The target was an XRE family transcriptional regulator from Betaproteobacteria.

Target sequence: MMPSDSDPRWLSLLRAEAARTSIAATAALLGYSRTSISLALAGRYTARTDTLARVVVERLDTPVDCPYLGETLESDVCRSYCTGPAPSHNPLKMAHWRACQQCQNCCKTEK

Starting nanobody, numbered sequentially along the chain: QVQLVESGGGLVQAGGSLRLSCAASGATDILNFMTWFRQAPGKEREFVAAVMWISGMTTYLPSVKGRFTISRDNAKNTVYLQMSSLKPEDTAVYYCGGIAGRRFKSEKYYDYWGQGTQVTVSS

Structure prediction before any mutation:
Amino acid sequence: MMPSDSDPRWLSLLRAEAARTSIAATAALLGYSRTSISLALAGRYTARTDTLARVVVERLDTPVDCPYLGETLESDVCRSYCTGPAPSHNPLKMAHWRACQQCQNCCKTEK
Amino acid sequence: QVQLVESGGGLVQAGGSLRLSCAASGATDILNFMTWFRQAPGKEREFVAAVMWISGMTTYLPSVKGRFTISRDNAKNTVYLQMSSLKPEDTAVYYCGGIAGRRFKSEKYYDYWGQGTQVTVSS
């Protein structure tokens, strides 16, 4: 196994949620103070990160309910629908893509 | 920090209509969806309808689609469930829910619920 300094999964989930909404909304969702979430995102949270990590995974590491399709999707699948290029040669896929552009469940990978 | 209050339940004959209301107060800007769930005696709480708080996009339990309409009034921070063509199987306690996350069909991810309002549809 090659060691790396990549973010652990819980921190990636936390960053994605904060980017999708805000630090304040993310803190409220998780039952933490805004300060605690801000420190965690900055890599400066020194309290019990194992507790925060479990809460983050429990609340954020979930499938996504798609309001357009009426289906539950894996998070990666939902992201692929909303972040991909406009499929202009397929009317059904284009209609879905347009719905995703208006959907707050869409979580862009870098913001 | 979000408070939800339902109203509008009651007794109605099959085929009739009711409109449920859910007034939201507090830090409502954290919400992604407002929803209606229902729970019949001896059954689990079941997703009924959702409206995305900002965009207004809606989705429904298939068995109520075409009979129920969810809508919102952002000026009043209120969500409505207009129920028509009611059937005895629609009898339940109806709960308003608010969720910041994306898993709006599963009750276990909710932190904000109203007290519930009884809807009874007689045959």

All structures and binding changes described here were predicted by computation, and none was confirmed by measurement.

Binding was first evaluated for Tyr110Ile, which was predicted to hurt it badly relative to the starting design, our initial baseline. Tyr110, in the binder's CDR3 loop, had no stable contact with the target, yet with isoleucine there the complex could not be modeled reliably. The contacts did not explain this, though the aromatic ring may have helped hold the loop in shape.

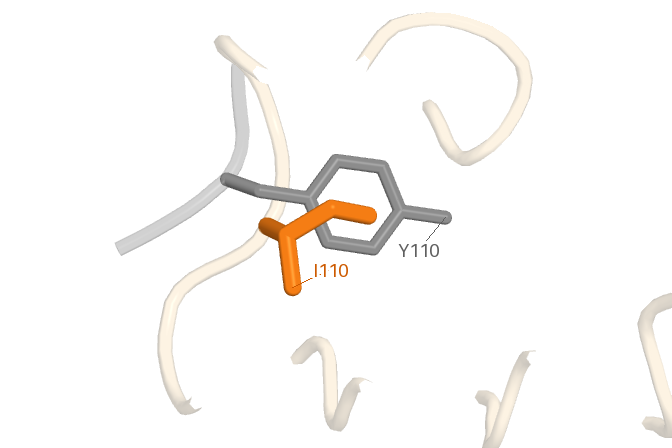
Tyr110Ile, with the old side chain gray and the new one orange; target residues, blue in these close-ups, were too distant to be drawn. In every panel, a dashed line is a polar contact in that particular model; only those that persist from model to model count as bonds in the text.

Modeling suggested that Asn32Asp in CDR1 together with Thr59Ser in CDR2 greatly loosened binding versus the baseline. Binder Asn32 had hydrogen-bonded to target Asn105, and binder Thr59 had rested against target Pro67; the mutant had no convincing placement on the target. Aspartate replaces an amide that can donate hydrogen bonds with a charged acceptor, while serine lacks threonine's methyl group. Either change could have mattered.

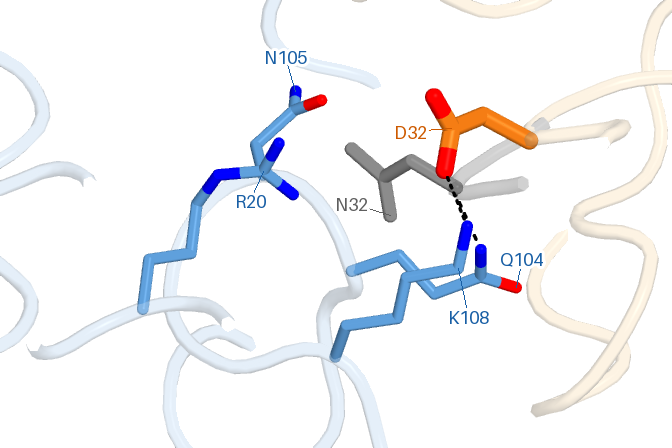
Asn32Asp, shown with target Arg20, Gln104, Asn105 and Lys108.

I'd call Tyr109Leu, in CDR3, a heavy loser for predicted binding. The tyrosine had lain against target Thr62 while its backbone hydrogen-bonded to target Arg59. Leucine kept neither contact, and the salt bridge from binder Asp111 to target Arg59 disappeared too. Leucine has the same backbone atoms as tyrosine, so the ring probably helped position this stretch of the loop.

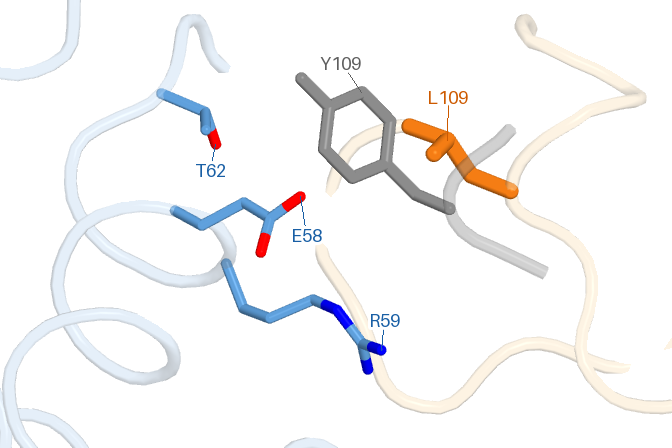
Tyr109Leu beside target Glu58, Arg59 and Thr62.

The Met57Ile mutant, in CDR2, showed essentially unchanged predicted binding. Methionine had touched target Pro67 and Ala99, whereas isoleucine touched target Pro67 and Cys103. Either hydrophobic side chain, flexible or branched, seemed able to cover the proline ring. The edit was not carried forward.

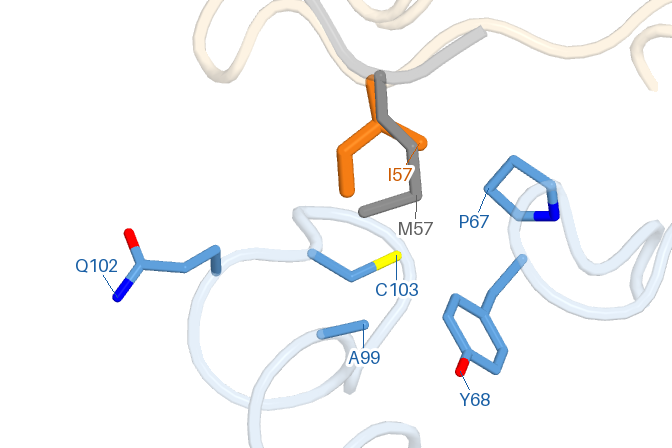
Met57Ile among target Pro67, Tyr68, Ala99, Gln102 and Cys103.

Binding was computed for Ile54Phe in CDR2 with Arg102Lys in CDR3, and the pair hurt it severely. Binder Ile54 had leaned on target Gln104, but the larger phenylalanine found no lasting partner. Lysine kept arginine's packing against target Arg20, Val64 and Asn105 and its backbone pairing with target Asp65. However, the side-chain hydrogen bond to the backbone of target Asn105 gave way to one made by lysine's own backbone, and binder Tyr109 lost its bond to target Arg59. The blame could not be assigned to either edit alone.

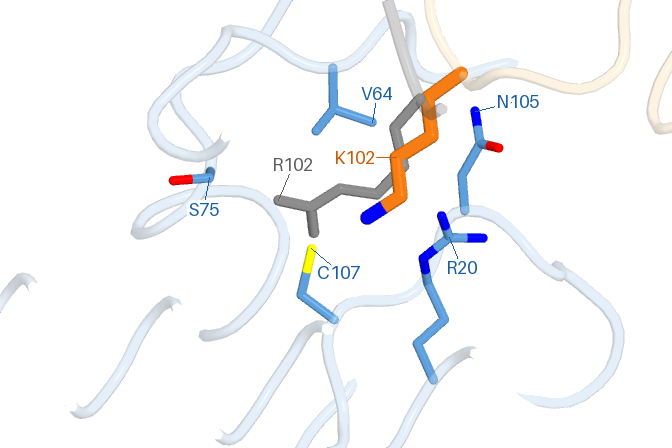
Arg102Lys, shown with target Arg20, Val64, Asn105 and Cys107.

The calculations suggested that Arg102Tyr made binding much looser than the baseline's. Binder Arg102 sat near target Arg20, and tyrosine would remove that meeting of positive charges, but no trustworthy complex emerged. Arginine's long reach and its hydrogen bond to the backbone of target Asn105 may have outweighed the repulsion, or the rigid ring may not have fitted.

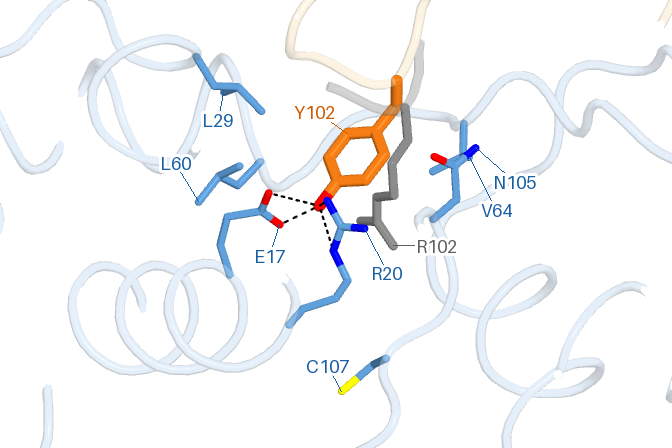
Arg102Tyr with nearby target residues, including Arg20, Leu60, Val64 and Asn105.

On the prediction, I'd call Ser106Gly in CDR3 a major loss for binding. Serine had only grazed target Asp65, yet the glycine mutant could not be placed with confidence. So slight a contact hardly explained the result. Glycine allows the backbone much more freedom, and it may have unsettled binder residues 102 to 105, which lay along target Asp65.

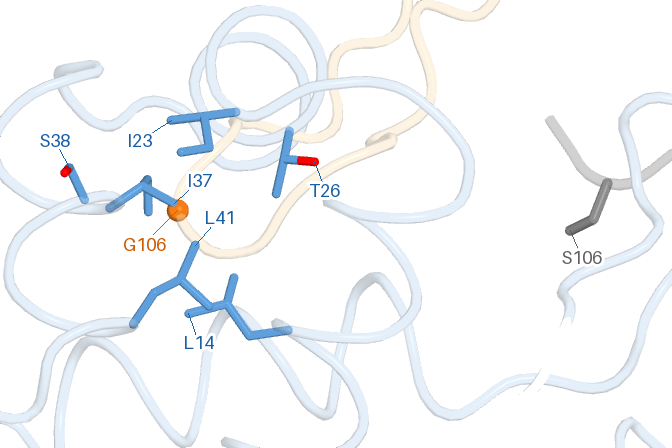
Ser106Gly, laid onto the earlier design's pose, with target Leu14, Ile23, Thr26, Ile37, Ser38 and Leu41.

The Asn32Tyr mutant showed far poorer computed binding. In place of asparagine's hydrogen bond to target Asn105, tyrosine bonded to target Glu17 and Arg20 and pressed against Arg20, Thr21 and Gln104. Binder Arg102 was no longer close to the charge of target Arg20 and gained a bond to the backbone of target Leu60. Meanwhile, binder Ile30 lost target Ala25, and binder Ala100 lost target Leu29. The bulky ring may have bought its new contacts at the price of more valuable hydrophobic packing.

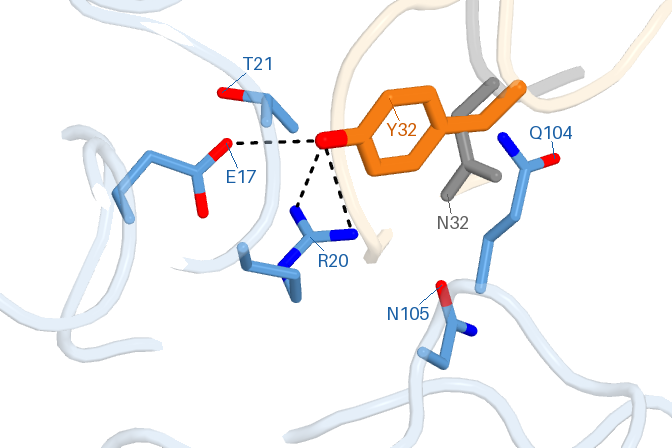
Asn32Tyr among target Glu17, Arg20, Thr21, Gln104 and Asn105.

Binding was evaluated for Ala100Pro in CDR3, which was predicted to help. Alanine had packed against target Leu29, and proline extended that contact to Ala28 on the same helix. Its ring adds a little nonpolar surface and restricts the backbone, both plausible advantages against this hydrophobic patch. This mutant replaced the starting design as the baseline.

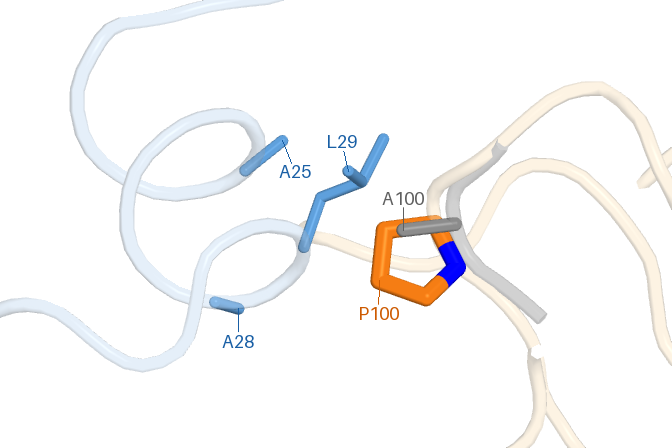
Ala100Pro beside target Ala25, Ala28 and Leu29.

The modeled complex suggested that Phe33Val, in CDR1, loosened binding versus the new baseline. Phenylalanine had reached target Pro67 and Asn105, and valine held neither. Binder Met52 moved from target Cys103 and Gln104 onto Pro67, while binder Arg103 shifted its packing from target Thr62 to Pro63 and Asp65. These adjustments apparently did not compensate, although this mutant alone could not separate the cost of losing the ring from that of introducing valine.

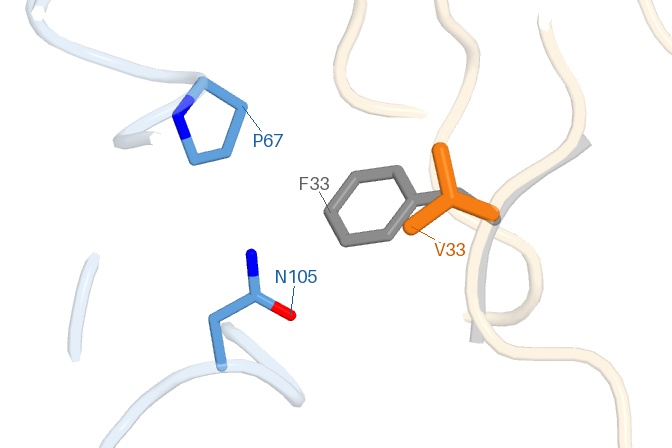
Phe33Val, shown with target Pro67 and Asn105.

I'd call Phe33Ala combined with Ser106Asp a predicted winner for binding. Like valine, alanine had no persistent target contact; binder Met52 again left target Cys103 for Pro67, and binder Arg103 again gained packing with target Pro63 and Asp65. Binder Asp106 merely brushed target Asp65, as serine had, so the contacts did not explain the gain. The ring was evidently dispensable here. Alanine may have fitted better than branched valine, or aspartate may have steadied CDR3, but neither edit was tested alone. Both joined Ala100Pro in the baseline.

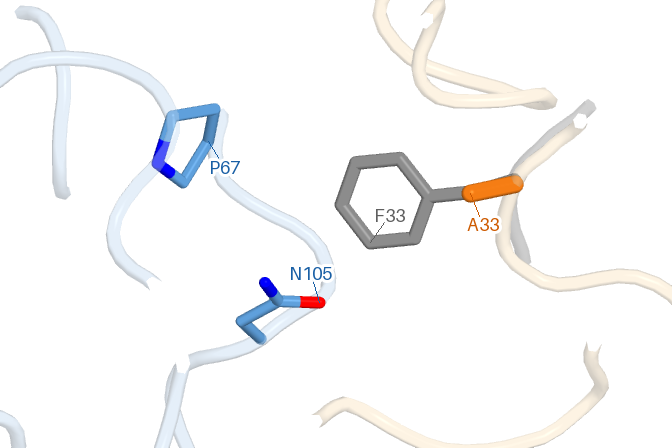
Phe33Ala, shown with target Pro67 and Asn105.

The Asp111Asn mutant, in CDR3, showed better predicted binding. Aspartate had formed a salt bridge with target Arg59, whereas asparagine hydrogen-bonded to the backbone of target Ala28 and Leu29. Binder Met57 also picked up target Cys103. Unlike a carboxylate, an amide can donate hydrogen bonds to backbone carbonyls, and it is less costly to pull out of water, which may have made the exchange worthwhile. The edit was carried into the baseline.

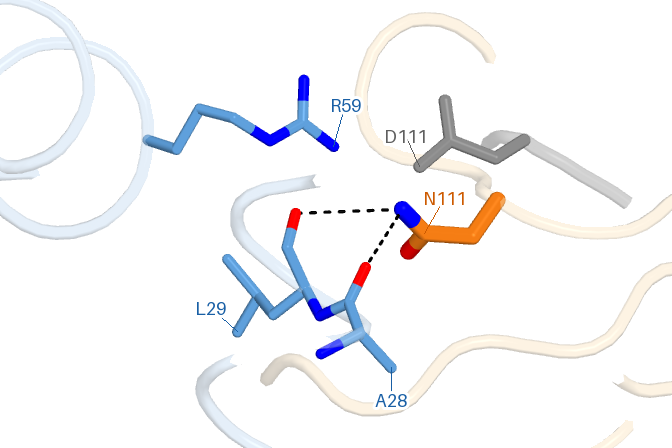
Asp111Asn beside target Ala28, Leu29 and Arg59.

Binding was computed for Gly101Leu in CDR3, which hurt it greatly. Glycine had lightly touched target Arg20 and Leu29. Leucine packed against that Leu29, and binder Asn32 gained contacts with target Gln104. However, binder Ile30 lost target Ala24, binder Met57 lost target Cys103, and binder Asn111 lost its bond to target Ala28. A large side chain where there had been none probably acted as a wedge.

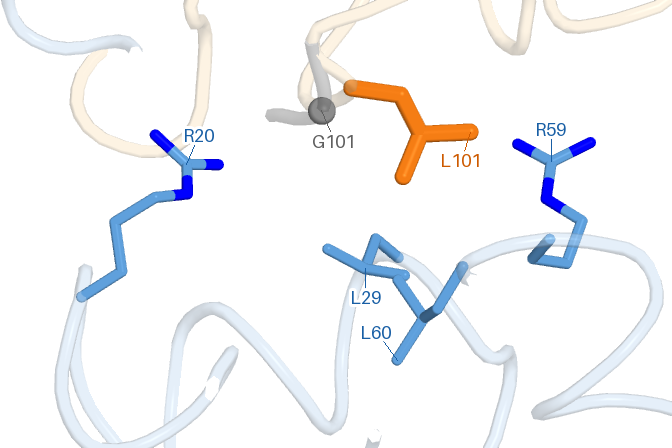
Gly101Leu among target Arg20, Leu29, Arg59 and Leu60.

The model suggested that Ser55Pro in CDR2 together with Asn111Arg weakened binding relative to the baseline. Proline, which has no backbone NH, traded serine's backbone hydrogen bond to target Gln104 for packing against Gln102, and binder Ile54 lost hold of target Gln104 as well. Arginine gave up asparagine's bonds to target Ala28 and Leu29, touched target Gly31 and brought a positive charge near target Arg59. Either edit could plausibly have caused the decline.

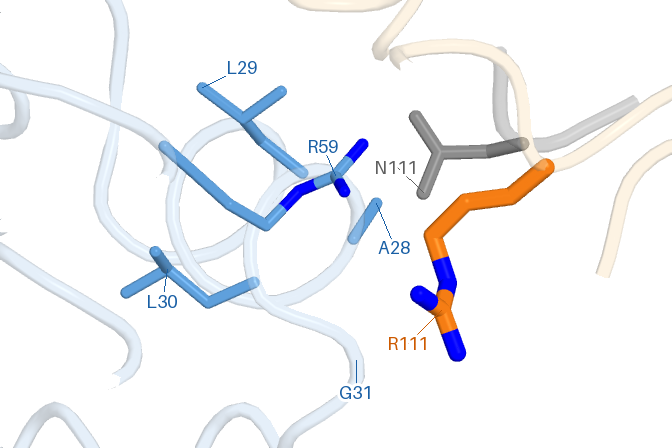
Asn111Arg with target Ala28, Leu29, Leu30, Gly31 and Arg59.

I'd count Phe104Asn, in CDR3, as a large loss in expected binding. The phenylalanine had lain against target Asp65 and Pro67, with its backbone hydrogen-bonded to that aspartate. With asparagine, no dependable binding arrangement was found. Aromatic rings pack well against proline, and a small polar amide was probably a poor substitute.

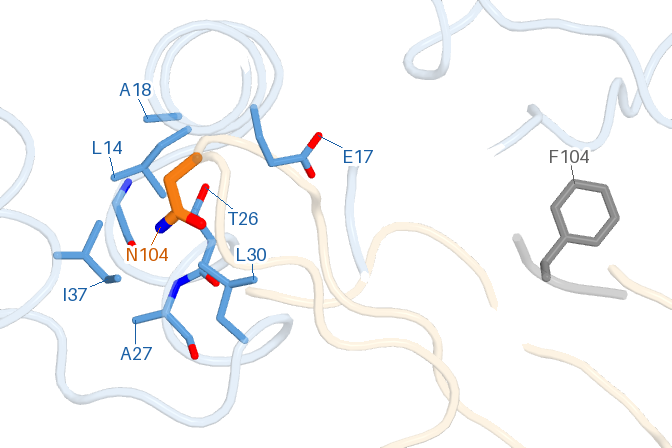
Phe104Asn, laid onto the earlier design's pose, with target residues including Leu14, Glu17, Ile23 and Leu30.

The Phe104Lys mutant showed much poorer modeled binding than the baseline. Its position on the target was also uncertain, so no new contacts could be trusted. Lysine offers a long aliphatic stem, but it is flexible and ends in a charge. Together, the two substitutions suggested a need for broad nonpolar surface beside target Pro67, though other hydrophobic residues went untested.

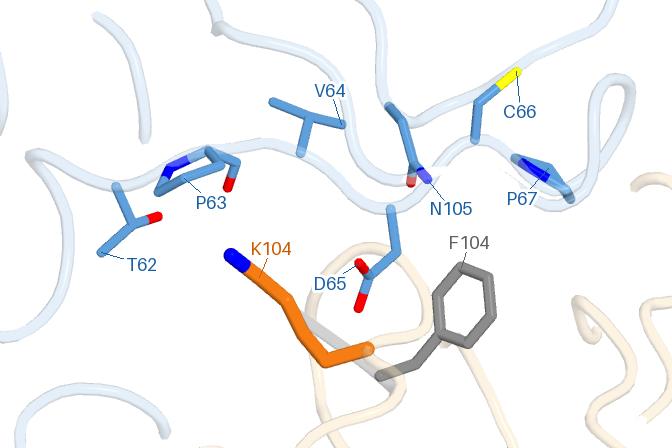
Phe104Lys, laid onto the earlier design's pose, with target Thr62 through Pro67 and Asn105.

Binding was evaluated for Ile30Phe in CDR1 with Arg103Met in CDR3, a pair predicted to hurt it. Phenylalanine covered target Ala24, Ala25 and Ala28, just as isoleucine had. Arginine had packed along target Thr62, Pro63 and Asp65 and formed a salt bridge with that aspartate; uncharged methionine instead touched target Pro63, Val64 and Thr72. Binder Asn32 and Met52 gained contacts with target Gln104, while binder Asn111 lost its bond to target Ala28. The missing salt bridge was a likely cost, but the larger ring at binder position 30 may also have contributed.

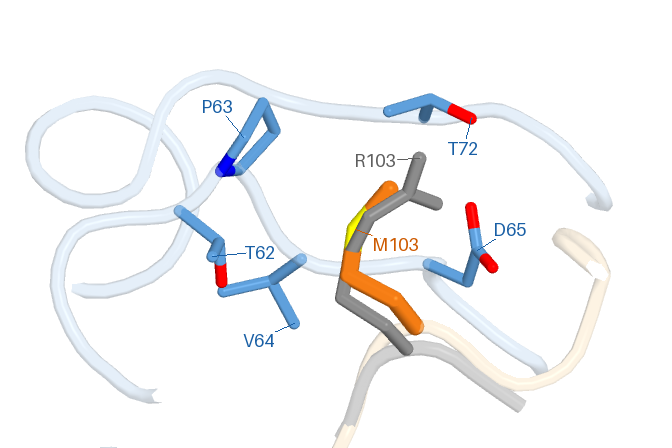
Arg103Met beside target Thr62, Pro63, Val64, Asp65 and Thr72.

The modeled complex suggested that Pro100Arg sharply loosened binding versus the baseline. Proline had nestled against target Ala28 and Leu29, with a backbone hydrogen bond to target Arg20. Arginine instead bonded to the backbone of target Ala28. Binder Ile30 also came away from target Ala24 and Ala25, and binder Tyr109 lost its bond to target Arg59. A long, charged side chain seemed to disrupt a spot that accepted alanine and favored proline.

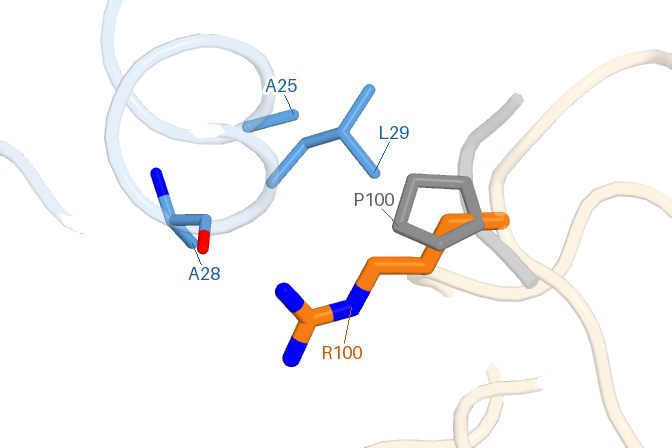
Pro100Arg, shown with target Ala25, Ala28 and Leu29.

The best design overall carried Phe33Ala, Ala100Pro, Ser106Asp and Asp111Asn. It was predicted to bind far better than the starting nanobody, and its interface was modeled with confidence.

Final sequence: QVQLVESGGGLVQAGGSLRLSCAASGATDILNAMTWFRQAPGKEREFVAAVMWISGMTTYLPSVKGRFTISRDNAKNTVYLQMSSLKPEDTAVYYCGGIPGRRFKDEKYYNYWGQGTQVTVSS

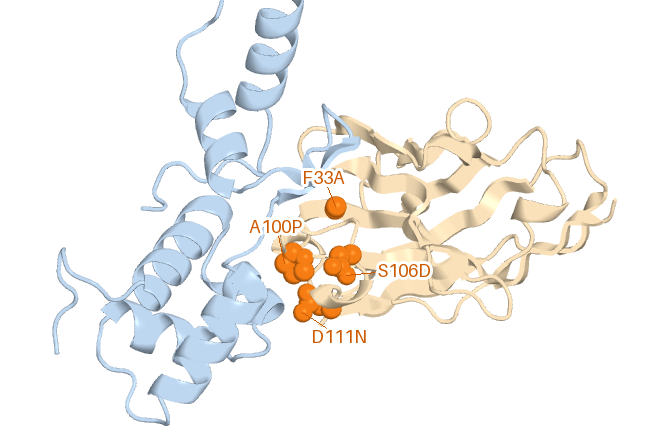
The whole final complex, with the target pale blue, the binder pale orange and side chains that differ from the start as orange spheres.

The predictions favored a binder whose CDR3 ran along target Asp65, held by backbone hydrogen bonds from binder residues 102, 104 and 105. The preferred side chains there were arginine at 102, reaching the backbone of target Asn105; phenylalanine at 104, against target Pro67; and probably arginine at 103, pairing with target Asp65. Against the target helix spanning Ala24 to Leu29, the favored binder had hydrophobic Ile30, compact Pro100 and a neutral hydrogen-bond donor, Asn111. Binder Tyr109 held target Arg59 and Thr62. Binder Met52, Met57 and Thr59 covered target Pro67, with isoleucine tolerated at 57, while binder Asn32, Ile54 and Ser55 engaged the target's Gln104–Asn105 segment.

The predictions argued against bulky replacements at binder positions 32, 100 and 101, polar or charged ones at 104, valine at 33, glycine at 106, and aliphatic substitutes for Tyr109 or Tyr110. Binder Ala33 and Asp106 were supported only as a pair. Overall, they favored compact edits that preserved the packing on the target helix and the backbone pairing at target Asp65.